Biochemist: This site mixes exposed aromatic and aliphatic side chains with charged ones, so a binder has to cover greasy surface without stranding a charge. The target is a KfrA N-terminal DNA-binding domain-containing protein from Candidatus Competibacteraceae.

Its sequence is: MATHRSHDTGLAPDVAFQLALGVLEASEDLVAHRRPITPHALARQLRARPSGVRPTVPQIQDALAQVQRWRDQLLTRDLLRHRRQLVALCAHIEAEQQRLSEDWVYLTRMLRETDALLHHSLTTPSGPEPLAARATTGDPSALQ

The starting 64-residue minibinder is: SNEIPKELVEEAREIASEVLKKYEEGKEKGMSKEELVKILEEGAKIIFLFYLTILDYYNYYFNR

Structural biologist: Every structure and outcome here is computed, and none is measured. Two binder helices lie against a mostly helical site. Each step substitutes binder residues in the current lead, and the partners they touch are the target's. Only improvements carry forward.

Biochemist: We begin with alanine in place of Leu20, aspartate in place of Glu42 and lysine in place of Ile54. Leu20 rests on target Asp14, Phe17 and Gln18, Glu42 pairs with Arg77, and Ile54 grazes Glu28. Would this disrupt binding?

Structural biologist: Yes, predicted binding is worse, with no reliable pose. Shortening two contacting side chains may cost both packing and a salt bridge.

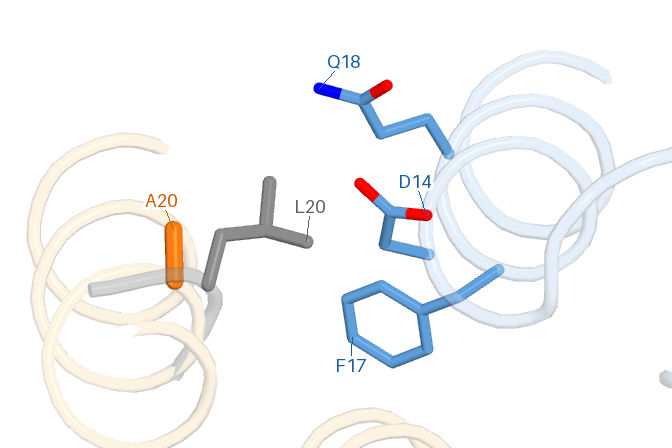
Alanine (orange) in place of Leu20 (gray), overlaid on the earlier pose, with target Asp14, Phe17 and Gln18 (blue). Dashes in these pictures mark polar contacts in a single prediction; the discussion ignores those that don't recur across predictions.

Biochemist: Take isoleucine in place of Val19, tyrosine in place of Leu40 and alanine in place of Ile47. Val19 and Leu40 share target Phe17, Leu40 also meets Pro13, and Ile47 covers Leu21. How does this stack up?

Structural biologist: Behind the starting design in the predictions, and without a convincing placement. Crowding around Phe17 or uncovering Leu21 could be responsible.

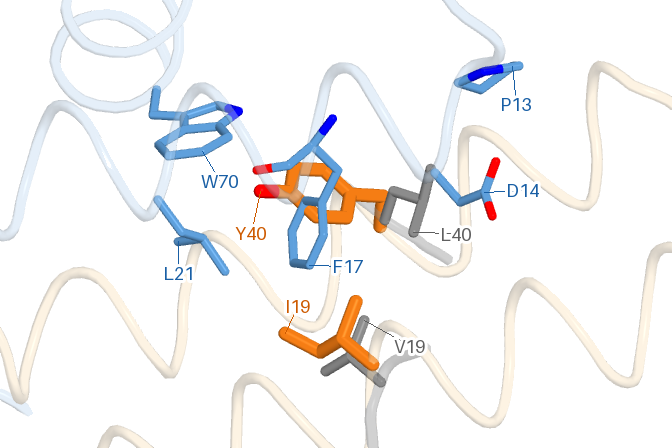
Tyrosine in place of Leu40 and isoleucine in place of Val19, overlaid near target Pro13, Phe17 and Trp70.

Biochemist: With isoleucine in place of Leu52, which only brushes target His82, is less affinity retained?

Structural biologist: No, predicted affinity is far higher, making this the current lead. Ile52 has no stable partner, but binder Leu49 gains target Leu79 and a backbone hydrogen bond to His82, which binder Phe50 also meets. The benefit seems indirect, perhaps from how the helix sits.

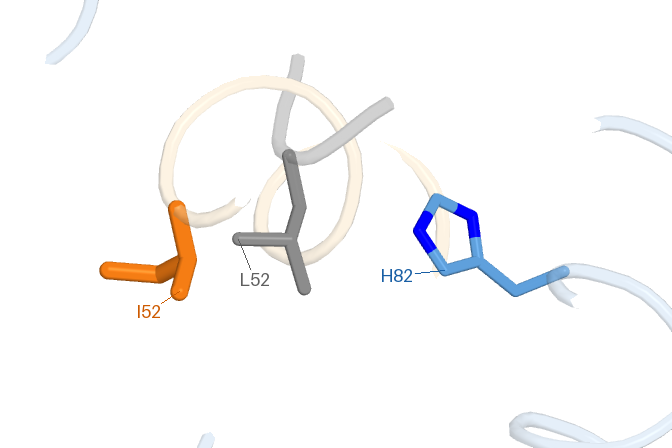
Isoleucine in place of Leu52, beside target His82.

Biochemist: Next is phenylalanine in place of Lys45, which lies along target Trp70, Gln73 and Leu74, bonds to Gln73's backbone and pairs with Asp78. Is binding better, or not?

Structural biologist: Not. It is predicted to be far worse, with no dependable pose. Leaving Asp78 without its positive partner may be the cost.

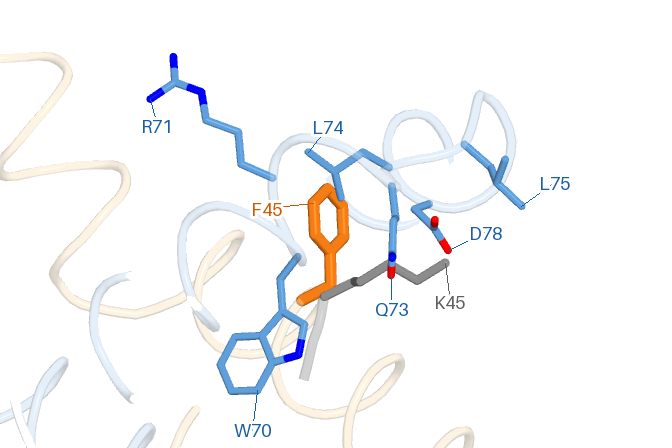
Phenylalanine in place of Lys45, overlaid near target Trp70, Gln73, Leu74 and Asp78.

Biochemist: Now combine phenylalanine in place of Lys45, leucine in place of Phe48 and arginine in place of Leu49. Phe48 touches target Leu24, Val67 and Arg71, and Leu49 touches Leu74, Leu79 and His82. Gain, loss or neutral?

Structural biologist: A predicted gain, and it becomes the current lead. In a shifted pose, Phe45 covers target Trp70, Gln73, Leu74 and Arg77, while Leu48 fits among Leu24, Trp70, Arg71 and Leu74. Arg49 takes over the Asp78 salt bridge, despite target Arg81 nearby. Since Phe45 alone fares badly, one or both companions rescue it, plausibly by restoring charge or making room.

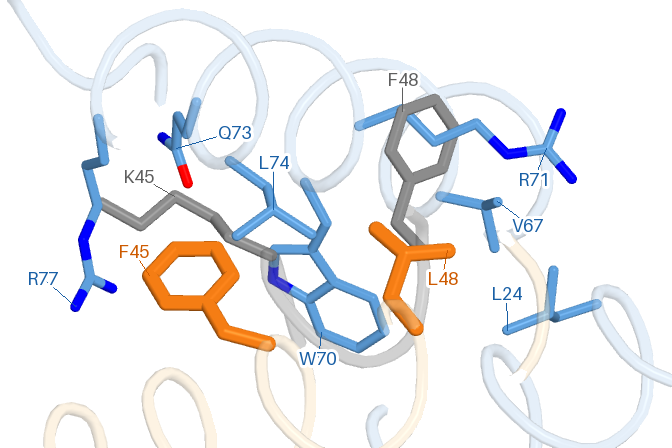
Phenylalanine in place of Lys45 and leucine in place of Phe48, with target Leu24, Trp70 and Leu74.

Biochemist: Consider valine in place of Ile15, threonine in place of Val19, aspartate in place of Glu41 and phenylalanine in place of Leu55. Val19 touches target Phe17, Glu41 skims Trp70, and the others lack steady partners. Would binding suffer?

Structural biologist: No, modelled binding improves, and all four carry forward. Thr19 keeps Phe17, Val15 and Phe55 remain unengaged, and Asp41 hydrogen-bonds to Trp70. The shorter acid may meet the indole NH better, though its contribution isn't isolated.

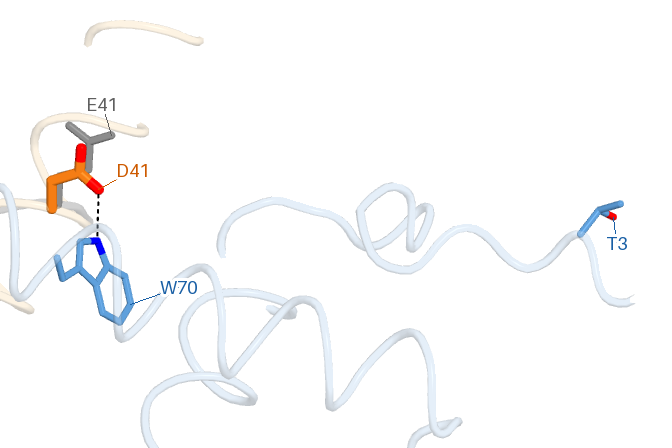
Aspartate in place of Glu41, with target Thr3 and Trp70.

Biochemist: What about lysine in place of Phe45, phenylalanine in place of Leu48 and leucine in place of Tyr51? Phe45 and Leu48 both meet target Trp70, and Tyr51 lies on Leu24 and Glu28. How does this compare with the current lead?

Structural biologist: Far behind in predicted binding, with no trustworthy pose. The reversions may spoil the fit around Trp70, though losing the tyrosine could also matter.

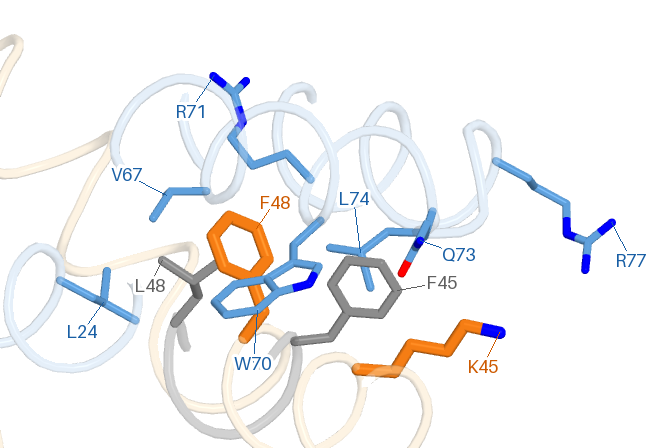
Phenylalanine in place of Leu48 and lysine in place of Phe45, with target Leu24, Trp70 and Leu74.

Biochemist: Suppose we put valine in place of Thr19, lysine in place of Phe45 and leucine in place of Arg49, whose partners include target Phe17, Trp70 and Asp78 respectively. Does that retain less affinity?

Structural biologist: Yes, less is predicted. Val19 keeps Phe17, Lys45 bonds to Gln73, and both it and Leu49 touch Leu74. Neither reaches Trp70 or pairs with Asp78, which probably explains the decline.

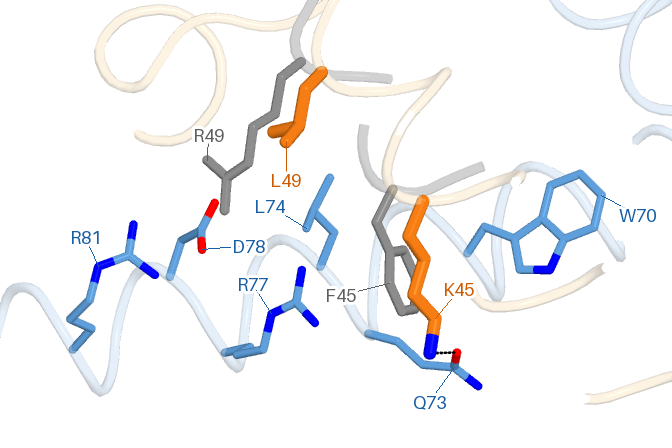
Lysine in place of Phe45 and leucine in place of Arg49, with target Trp70, Gln73 and Asp78.

Biochemist: This step has glutamine in place of Glu3, arginine in place of Glu42, histidine in place of Tyr51 and isoleucine in place of Tyr60. Glu3 grazes target Ala32, Glu42 pairs with Arg77, Tyr51 covers Leu24 and Glu28, and Tyr60 meets Gln68 and Arg71. Better, or not?

Structural biologist: Not better; computed binding is worse. Gln3 settles on Ala32, His51 bonds to Glu28 and Ile60 finds Leu75. Those apparently fail to repay the lost Arg77 salt bridge and Arg71 hydrogen bond.

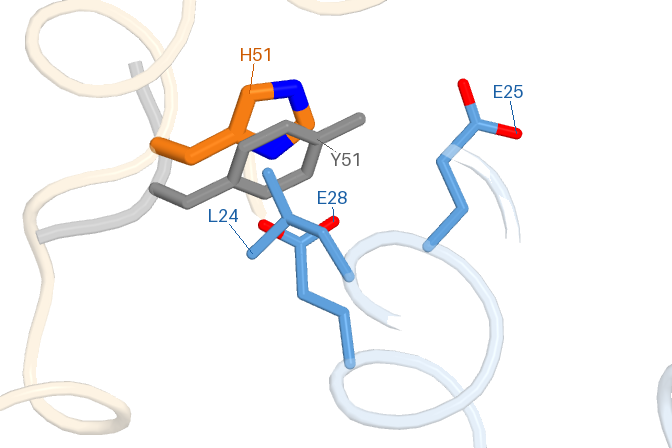
Histidine in place of Tyr51, with target Leu24, Glu25 and Glu28.

Biochemist: Try tyrosine in place of Ala16, serine in place of Tyr51, valine in place of Tyr57 and lysine in place of Arg64. Ala16 brushes target Phe17 and Leu21, Tyr51 covers Leu24, Tyr57 meets Leu74, Leu75 and Asp78, and Arg64 skims Gln68. Gain, loss or neutral?

Structural biologist: A predicted loss. Tyr16 adds packing and bonds to Gln18, and Ser51 bonds to Glu28 but leaves Leu24. Val57 and Lys64 hold nothing steadily. Removing two rings likely outweighs adding one.

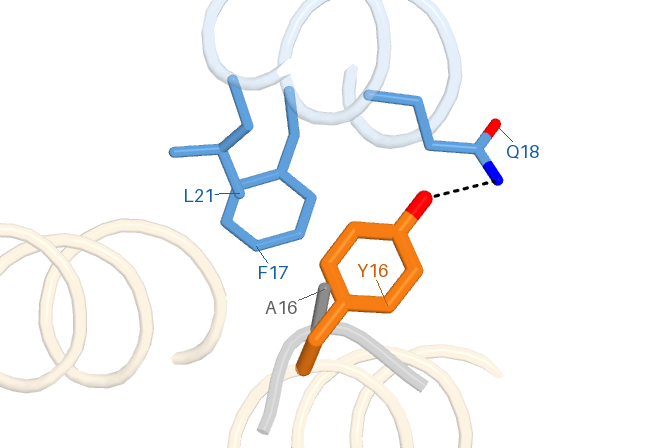
Tyrosine in place of Ala16, with target Phe17, Gln18 and Leu21.

Biochemist: Then come tyrosine in place of Asn2, methionine in place of Leu40, arginine in place of Glu42 and phenylalanine in place of Tyr51. Their present partners include target Ala32, Phe17, Arg77 and Leu24 respectively. Would these disrupt binding?

Structural biologist: Yes, severely, by prediction. Tyr2 gains a backbone hydrogen bond with Ala32 and Met40 adds Asp14, but Phe51 loses Leu24 and Arg42 has no partner. Reversing the charge facing Arg77 is again a suspect.

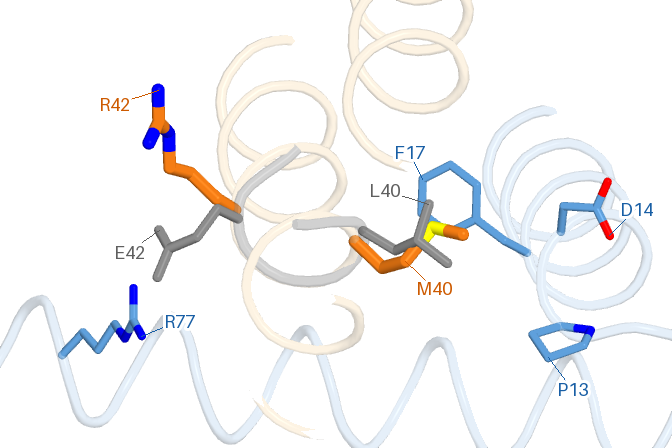
Methionine in place of Leu40 and arginine in place of Glu42, with target Pro13, Phe17 and Arg77.

Biochemist: How does a variant rank with serine in place of Asp41, glutamine in place of Glu42, isoleucine in place of Leu48 and arginine in place of Tyr61? The acids hold target Trp70 and Arg77, Leu48 meets Leu24, Trp70 and Arg71, and Tyr61 touches Asp72 and Leu75.

Structural biologist: Far behind the current lead in the predictions, with no clear placement. Removing both acids may weaken polar anchoring, and isoleucine's branching may fit poorly.

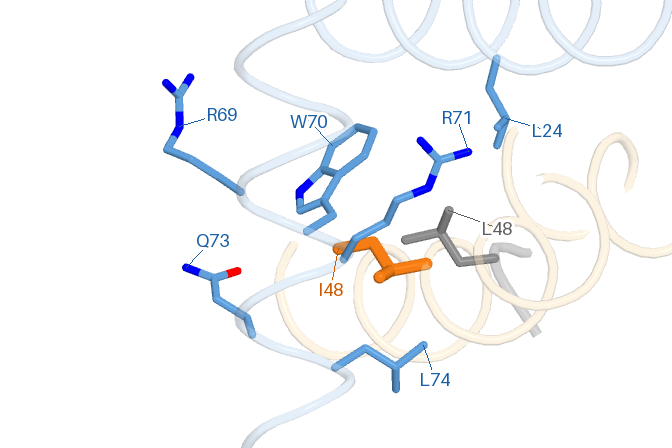
Isoleucine in place of Leu48, overlaid near target Leu24, Trp70 and Arg71.

Biochemist: Take alanine in place of Tyr51, phenylalanine in place of Tyr58 and phenylalanine in place of Tyr60. Tyr51 covers target Leu24 and Glu28, Tyr58 has no steady partner, and Tyr60 bonds to Arg71. Is less affinity retained?

Structural biologist: Yes, expected affinity falls. Ala51 scarcely reaches Glu28, and neither phenylalanine makes lasting contact. Lost ring packing and the missing hydrogen bond are both plausible causes.

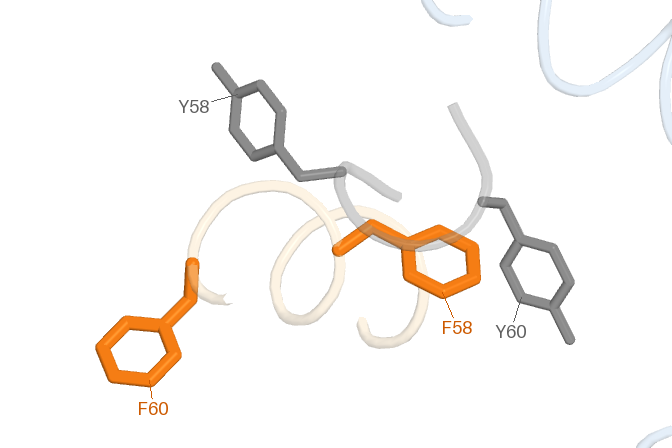
Phenylalanine in place of Tyr58 and Tyr60, with the old binder overlaid on the new pose and no target residue close enough to draw.

Biochemist: Now methionine in place of Ala44, isoleucine in place of Phe50 and phenylalanine in place of Tyr51. Ala44 touches target Trp70, Phe50 is unengaged, and Tyr51 still covers Leu24 and Glu28. Is binding better?

Structural biologist: Better, yes, as modelled, and this becomes the current lead. The pose shifts, Met44 spans Phe17 and Trp70, Phe51 adds Glu25, and Ile50 stays unengaged. Flexible methionine may fill the space between the two target rings, but no substitution is isolated, and Phe51 also appears in an earlier losing variant.

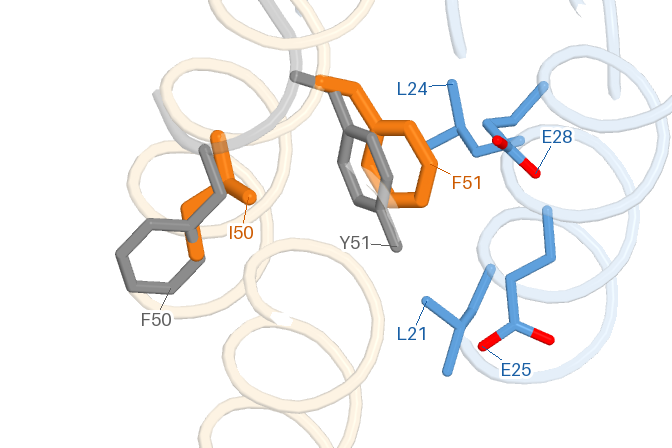
Phenylalanine in place of Tyr51 and isoleucine in place of Phe50, with target Leu24, Glu25 and Glu28.

Biochemist: Consider histidine in place of Tyr23, phenylalanine in place of Leu48 and asparagine in place of Phe62. Tyr23 touches target Asp14, Leu48 sits by Trp70, and Phe62 covers Val31 and Arg34. Gain, loss or neutral?

Structural biologist: A large predicted loss, without a credible pose. Phe48 may be too bulky in this arrangement, and asparagine would cover Val31 poorly.

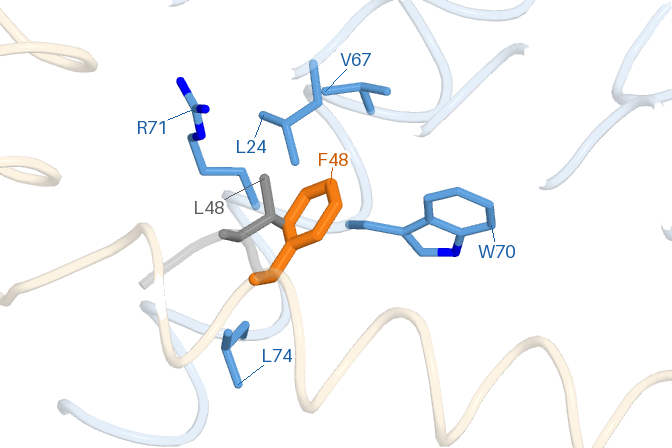
Phenylalanine in place of Leu48, with target Leu24, Val67 and Trp70.

Biochemist: Would leucine in place of Arg13, proline in place of Ala16, histidine in place of Phe51 and tyrosine in place of Phe62 disrupt binding? Arg13 pairs with target Glu25, and the others' partners include Phe17, Leu24 and Val31 respectively.

Structural biologist: Yes, predicted binding weakens. Pro16 meets Leu21 and His51 bonds to Glu28, but Leu13 and Tyr62 disengage. The lost salt bridge and packing may matter, and proline probably strains the helix.

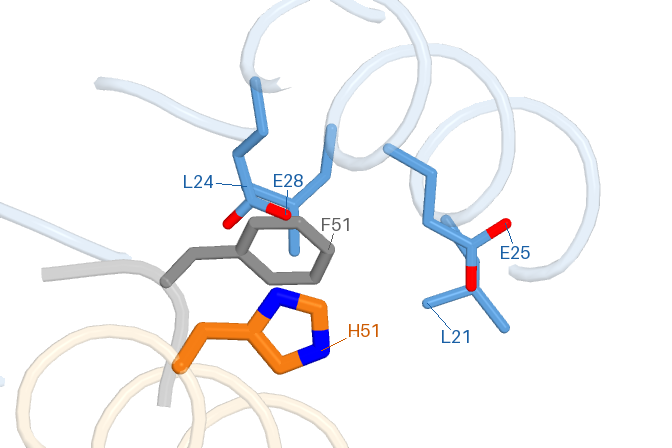
Histidine in place of Phe51, with target Leu24, Glu25 and Glu28.

Biochemist: Which design comes out best overall?

Structural biologist: The one that adds Met44, Ile50 and Phe51 to the earlier retained substitutions, predicted to bind far better than the start, with a confidently modelled interface: SNEIPKELVEEAREVASETLKKYEEGKEKGMSKEELVKILDEGMFIILRIFITIFDYYNYYFNR

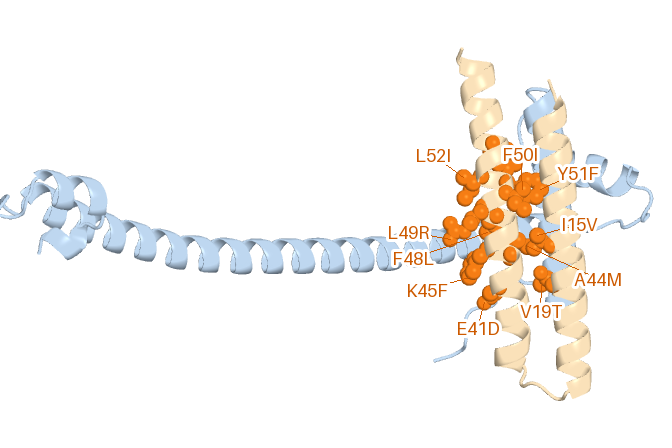
The final complex, with the target pale blue, the binder pale orange and side chains that differ from the start as orange spheres.

Biochemist: So what does this target want from a binder?

Structural biologist: The predictions favor a hydrophobic center over target Phe17, Leu24, Trp70 and Leu74, built from binder Leu20, Leu40, flexible Met44, aromatic Phe45 and medium-sized Leu48. Binder rings at 51, 55, 58 and 62 extend it across target Glu28 and Val31. Around that, they favor matched polar partners: binder Arg13 for target Glu25, Asp41 for Trp70, Glu42 for Arg77 and Arg49 for Asp78. Binder Ile52 is the only individually isolated gain, despite lacking a steady contact.

They disfavor leaving target Asp78 without a positive partner and, on the binder, arginine at 42, small residues or histidine at 51, proline within the first helix, and phenylalanine or isoleucine at 48 in the later arrangement. Most of these preferences come from combined substitutions, so they remain inferences.